Mutational analysis of a minibinder designed against CopZ

The starting design is a helical minibinder of 93 residues, modelled with its first and third helices lying against the copper chaperone CopZ from Maribacter. Structures and outcomes alike are computed, with effects on binding inferred from predicted complexes rather than measured.

Target sequence: MKFKVLFLFVTIFTLATNASLAQEDATLPAEIESSFSSTILVGIDGMACQEGCADKISSNLMETEGVVSSEISFENKNGLITFDPTIISIEEVKAVITNTKVKDYVYTINAITTKDN

Starting binder: SFFFERIKEMILRLIEKIKKYGGVEEFLEEVEEAEGEPENLEKLIELTKKAISILMEIREKEEEGEEENEEKIKKLVEEFKKIMKEIIKLLKQ

Structure prediction before any mutation:
């Protein structure tokens, strides 16, 4: 008798807790992330290959606070970068690219297009 | 809630970015003191997006570097202040 009452109490408490958590979470995170991000397409000069240049630029961008994603392409000579404008500016994103150090390569930006929806 | 705290952090960062233009410092304390998620969270999100858009417009005008943009930036700061007043009104409901 005592175990059945204890089991029922624990079960009811667990279900109530899970229901509360489930009500708060699923739709707001995606809406917040998609609604507040900004995306730019930048033209990049000076890359010599995907692995040595483009991937290093992308790695440095992904280590930067406020950068959500980066797709740097040697083939296309560009980068598609999504960031949080409340943390980082377009000028700061540009600086990460131009300050990236790989041997003697010099990276410059020739164009920027804002793609905010 | 967790998502309200993220939006609140974004609003605080927006105010800090605009602070150099003056007249927005009073909003920092009012936003920091907000404790509960507002009933109209969708409106809060909408107003926050408008505020972000204004920040990006101000940055664009600064990058152009033209003296005639100083008046445009002042008008954008006044629009930002109006949005902050609406946000604070929501936070106090």

Binder Met10, Ile45, Thr48, Lys49 and Ile52 gather around Phe36, on a target helix. Binder Arg13, Leu14, Ile52, Met56 and Arg59 meet the target loop running from Asp84 to Ser89, while Phe3 rests near the target's Leu28 and Ile32. All mutations are in the binder, and each mutant is compared with the parent, the best design up to that point.

1. F3Y with T48W is predicted to be damaging. In helix 1, Tyr3 keeps the target's Leu28 and Ile32 but loses Asp25 and Pro29. In helix 3, Trp48 adds a hydrogen bond to the backbone of target Phe36, yet binder Lys49 leaves Ser35 and Phe36. The bulky indole may disturb its neighbors.

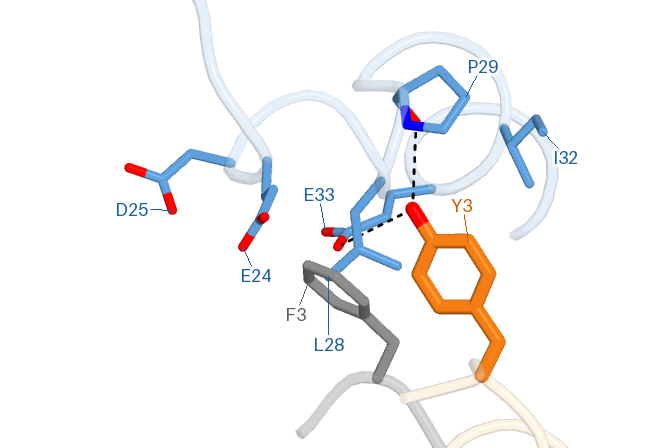
F3Y near target Leu28, Pro29 and Ile32, with the old side chain in gray, the new in orange and target residues in blue. The close-ups each come from a single predicted structure, whose polar contacts are dashed; the text counts only contacts that most of the models share.

2. The calculation disfavors K17R with R59L. Arg17 rests on target Thr86 and Ser89, where lysine only grazed the loop. Leu59 reaches target Ile90 but cannot keep arginine's hydrogen bond to the Pro85 backbone, and binder Ile52 leaves Thr86. These losses may outweigh the new packing.

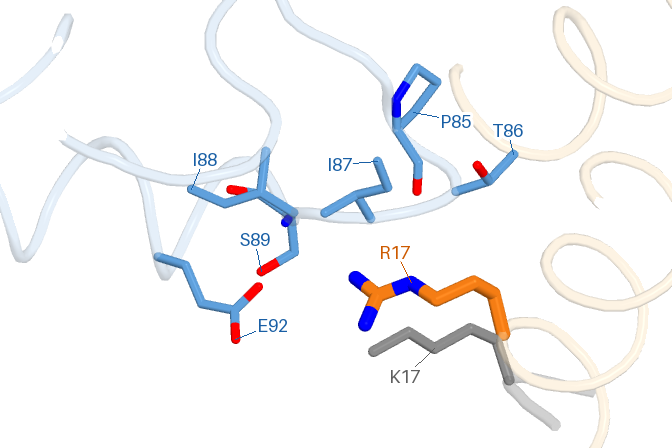
K17R beside target Thr86, Ile87 and Ser89.

3. I52Y with M56I is strongly disfavored, and no reliable complex emerges. In the parent, Ile52 lies between target Phe36, Pro85 and Thr86, and Met56 covers Ser38 and Pro85. A ring at 52 or a branched side chain at 56 may fit this central patch poorly.

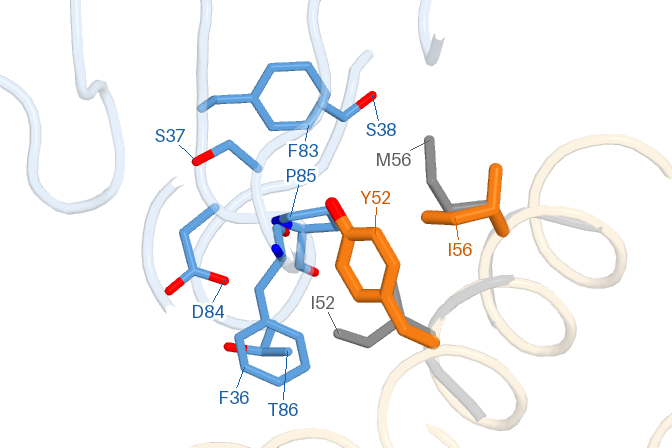
I52Y and M56I overlaid on the parent's pose, near target Phe36, Ser38 and Pro85.

4. M10I with R13K is predicted to be severely damaging, leaving the binding mode uncertain. Met10 had packed against target Phe36, while Arg13 formed a salt bridge with Asp84 and a hydrogen bond to Thr86. Both replacements in helix 1 are shorter and may fail to reach these partners.

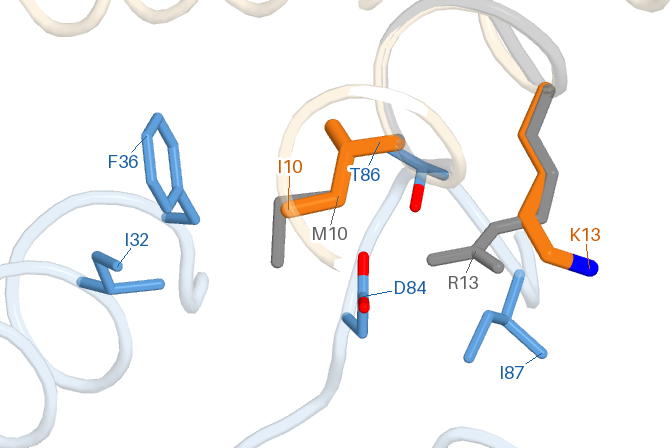
M10I and R13K overlaid on the parent's pose, near target Phe36, Asp84 and Thr86.

5. F2M is predicted to be advantageous and is carried into the new parent. Neither side chain, at the start of helix 1, touches the target consistently, so the contacts do not explain the gain.

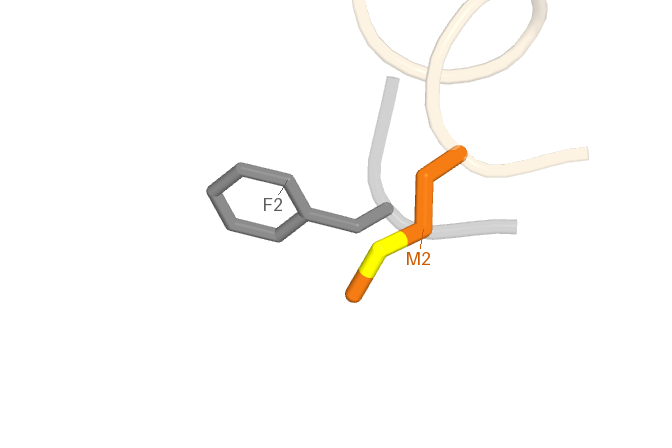
F2M, with no target residue near enough to draw.

6. I7L with E60M is heavily disfavored, yielding no dependable pose. Ile7 lay against target Phe36 in the parent, whereas Glu60, in helix 3, had no lasting partner. The contacts cannot apportion the damage.

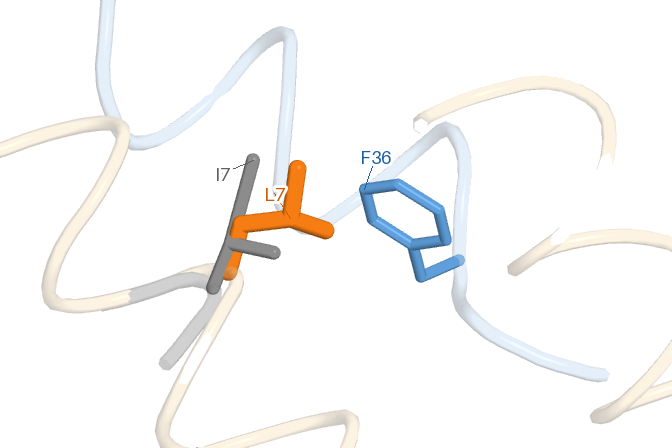
I7L beside target Phe36.

7. R59N with E63K is predicted to be damaging. Lys63 turns a likely repulsion from target Glu91 into a salt bridge, but the short Asn59 loses the hydrogen bond to Pro85 and only brushes Ser89. Better charge pairing apparently cannot offset a looser hold on the loop.

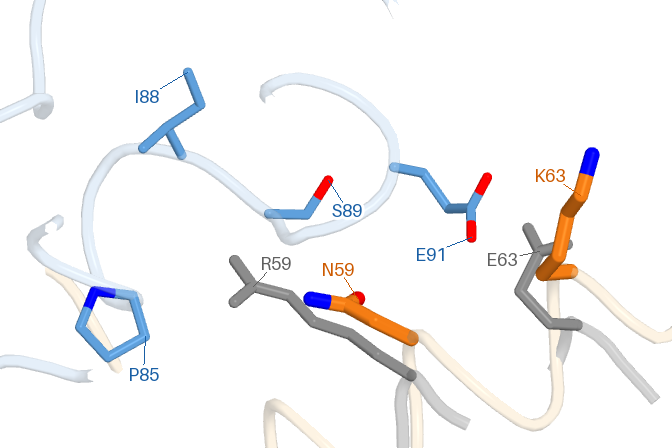
R59N and E63K near target Pro85, Ser89 and Glu91.

8. I7L alone is disfavored by the calculation. Leucine packs on target Phe36 as isoleucine did, and binder Phe3 joins it, so the contacts offer no clear cause. The mutation probably contributed to the larger loss in mutant 6.

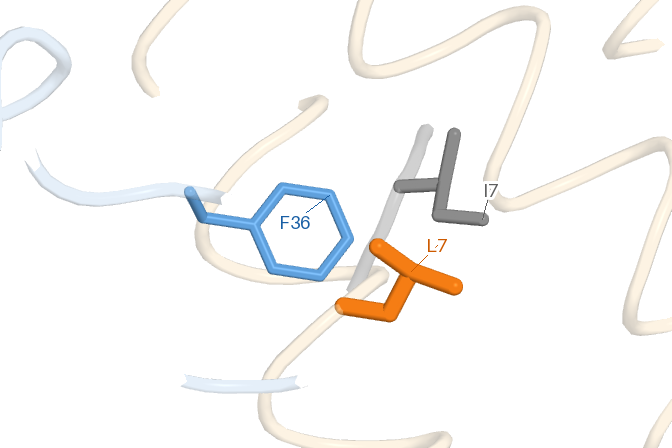
I7L next to target Phe36.

9. R59W with E79K is predicted to be highly advantageous, and both pass to the parent. Trp59 gives up the backbone hydrogen bond and spreads over target Pro85, Ser89 and Ile90, a largely nonpolar surface suited to an indole. Binder Met56 gains target Phe83 and Ile90, and Glu60 hydrogen bonds to Thr114, although Arg13 loses its polar links to Asp84 and Thr86. Lys79, in helix 4, has no steady contact, making tryptophan the likelier cause.

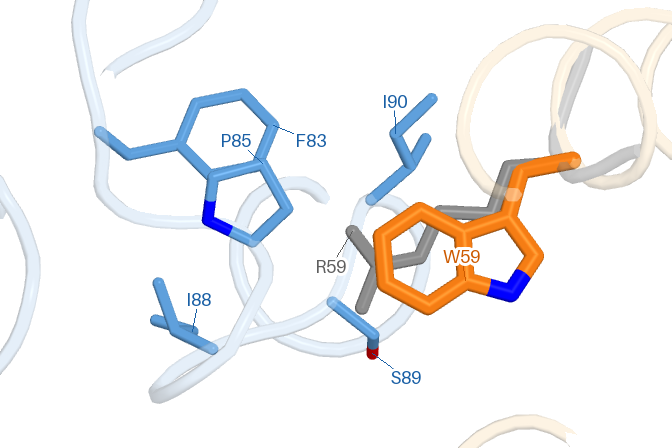
R59W near target Pro85, Ser89 and Ile90, with the old binder overlaid on the new pose.

10. The calculation strongly disfavors I52N. Asn52 hydrogen bonds to the backbone of target Phe36 and still touches Phe36 and Pro85, but loses Thr86. Burying a polar amide between these nonpolar rings probably costs more than the bond returns.

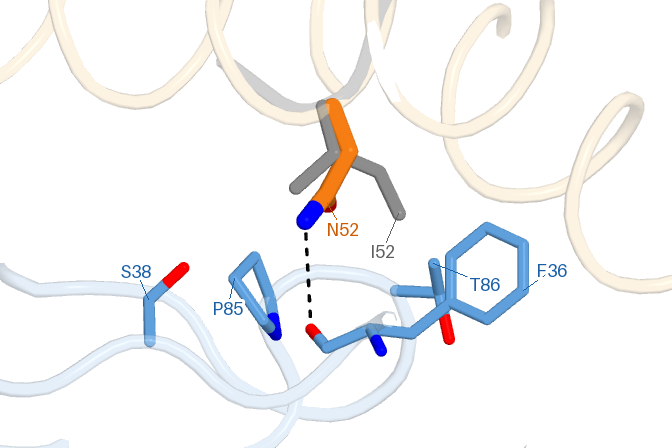
I52N among target Phe36, Pro85 and Thr86.

11. F3V with E66K is predicted to be tolerated, with no clear gain, so the parent stands. Val3 touches target Ile32 in place of Leu28 and Pro29, and binder loop position 66 has no regular partner before or after. An aromatic ring at position 3 appears dispensable.

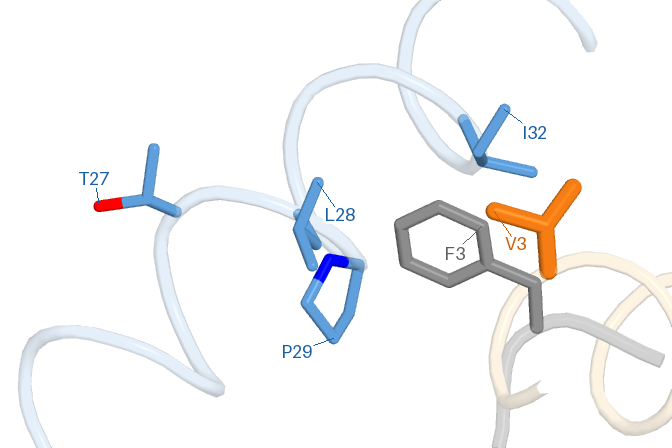
F3V near target Leu28, Pro29 and Ile32.

12. The reversions M2F and W59R are predicted to be very damaging. The pose shifts, and Phe2 meets target Pro29 where Met2 had come to touch Asp25. Arg59 and Arg13 recover their polar bonds, but the binder loses Trp59 on Ile90, Met56 on target Phe83 and Glu60 on Thr114. Lys79 remains, so it cannot by itself account for the gain in mutant 9.

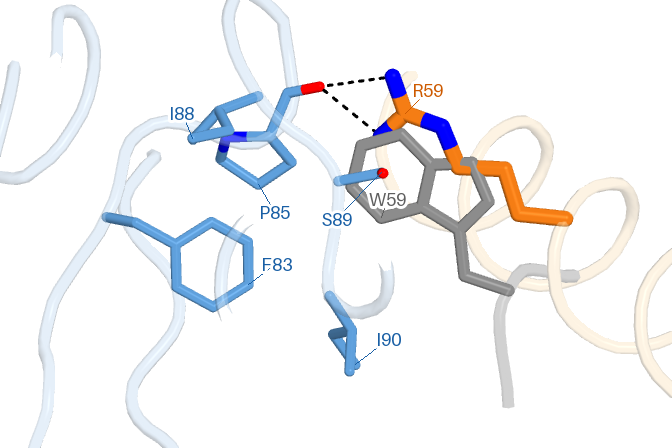
W59R beside target Pro85, Ser89 and Ile90.

13. R13I with M56W is sharply disfavored and gives no credible complex. Arg13 had rested on target Thr86, while Met56 was fitted among Ser38, Phe83, Pro85, Ile90 and Thr114. A rigid indole may be too large for a space that flexible methionine fills.

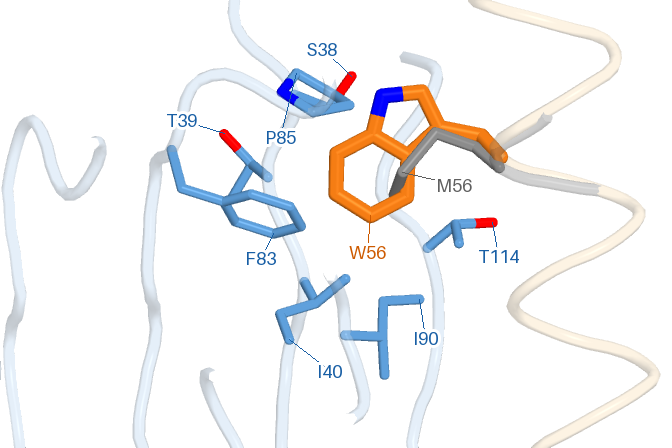
M56W overlaid on the parent's pose, among target Ser38, Phe83, Pro85 and Ile90.

14. For L14M with I52A, the predicted damage is large. Met14 retains leucine's contact with target Thr86, but Ala52 loses Phe36 and scarcely reaches Pro85 and Thr86. A gap at the center of the interface is the likely explanation.

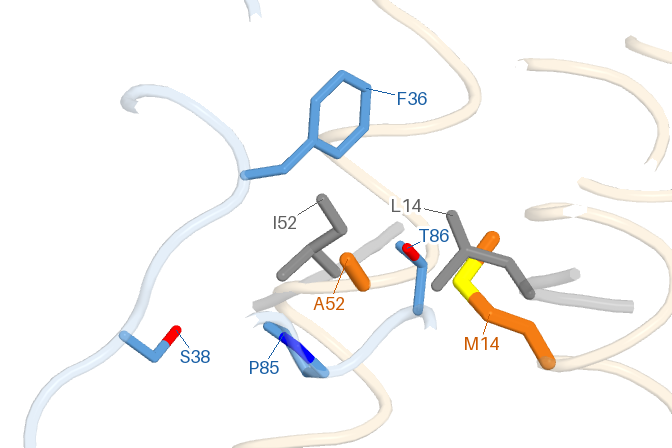
L14M and I52A near target Phe36, Pro85 and Thr86.

15. L14H with I52F is also strongly disfavored, with no pose that can be trusted. Histidine puts a polar ring where leucine lay on target Thr86, and phenylalanine may crowd the space between Phe36 and Pro85. Together with the tyrosine, asparagine and alanine mutants, this suggests that position 52 depends on both size and nonpolar character.

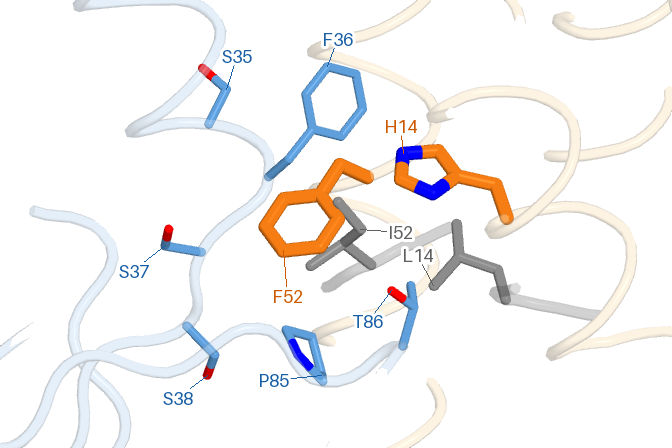
L14H and I52F overlaid on the parent's pose, near target Phe36, Pro85 and Thr86.

16. K17L with K49Q is predicted to be highly damaging. In this parent, Lys17 hydrogen bonds to the backbone of target Ile87 and forms a salt bridge with Glu92, neither of which leucine can do. Gln49 gains hydrogen bonds to target Ser35, but binder Ile52 loses Thr86. Removing the charge at 17 is a plausible main cause.

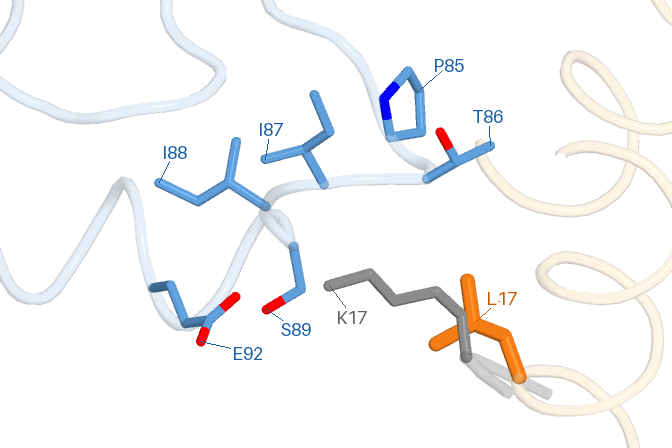
K17L near target Thr86, Ile87 and Glu92.

17. The calculation heavily disfavors L55A with E60R. Ala55 gives up a marginal contact with target Pro85, and Arg60 touches Thr114 without glutamate's hydrogen bond. A new salt bridge from binder Lys20 to target Glu91 does not compensate. These modest changes hardly explain so large a loss, though Leu55 may also support the binder's own packing.

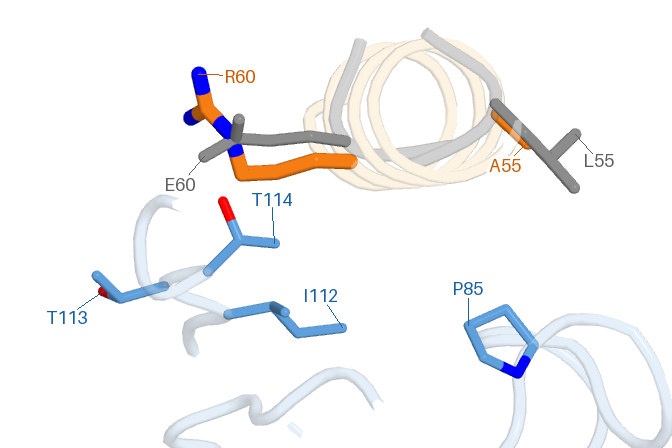
L55A and E60R near target Pro85 and Thr114.

18. E60M with I83V is favored by the calculation, and both are kept. Met60 trades the hydrogen bond to target Thr114 for packing across Ile90 and the strand residues Ile112, Thr113 and Thr114. Binder position 83, in helix 4, makes no steady contact in either form. Methionine probably helps by extending the nonpolar patch beside Trp59; mutant 6, which also carried it, lacked that tryptophan and included I7L.

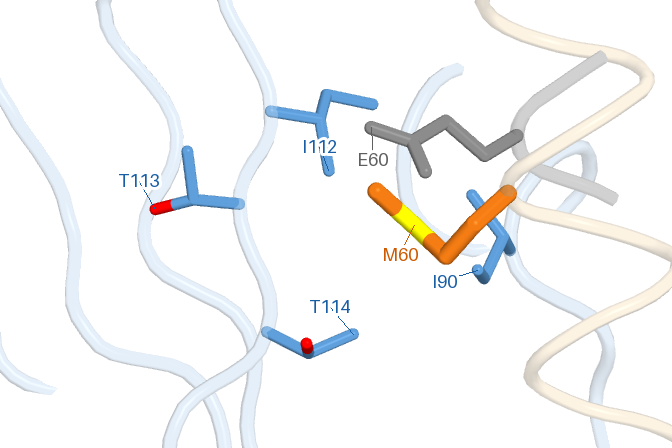
E60M against target Ile90, Ile112, Thr113 and Thr114.

19. F3V with W59R is predicted to be severely damaging. Val3 keeps only target Ile32. Arg59 and Arg13 again regain their polar bonds, but positions 59 and 60 both lose Ile90, and Met56 loses target Phe83. Since F3V was tolerated in mutant 11, removal of the tryptophan is probably responsible.

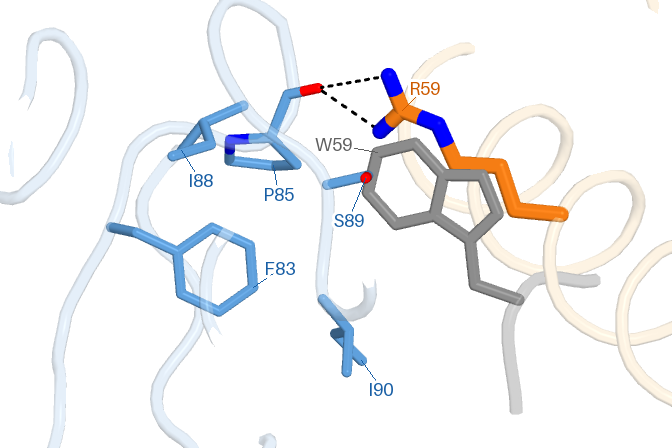
W59R near target Phe83, Pro85 and Ile90.

The best design overall is mutant 18, which carries F2M, R59W, E60M, E79K and I83V. It is predicted to be far better than the start, and its interface is modelled with confidence.

Final binder: SMFFERIKEMILRLIEKIKKYGGVEEFLEEVEEAEGEPENLEKLIELTKKAISILMEIWMKEEEGEEENEEKIKKLVEKFKKVMKEIIKLLKQ

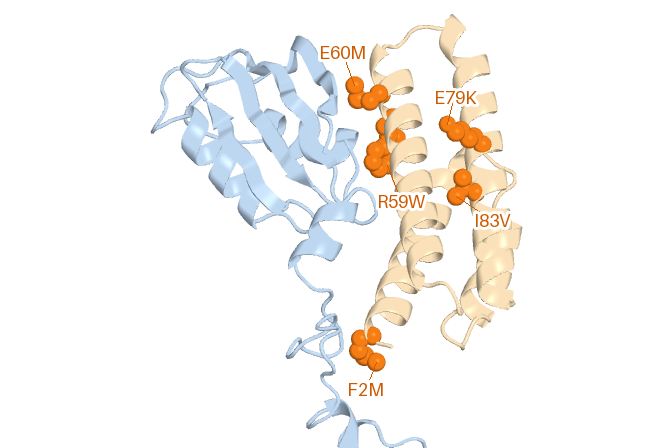
The final complex, with the target in pale blue, the binder in pale orange and side chains that differ from the start as orange spheres.

Against CopZ, the predictions favor continuous nonpolar packing along binder helix 3. Position 52 is best served by isoleucine, wedged between target Phe36 and Pro85. Flexible methionines at 56 and 60 and a broad tryptophan at 59 cover target Phe83, Pro85, Ile90 and the strand at Ile112. In helix 1, the calculation prefers Met2 and Ile7, and supports keeping Met10 on target Phe36, Arg13 and Leu14 on Thr86, and Lys17 beside Glu92, while position 3 appears more permissive. Many of these preferences rest on paired mutations and remain inferences.

The predictions argue against small, polar or aromatic residues at 52, against tryptophan at 48 or 56, and against replacing Trp59. They also discourage giving up close packing for a hydrogen bond or salt bridge, since several mutants gain such bonds and are still disfavored.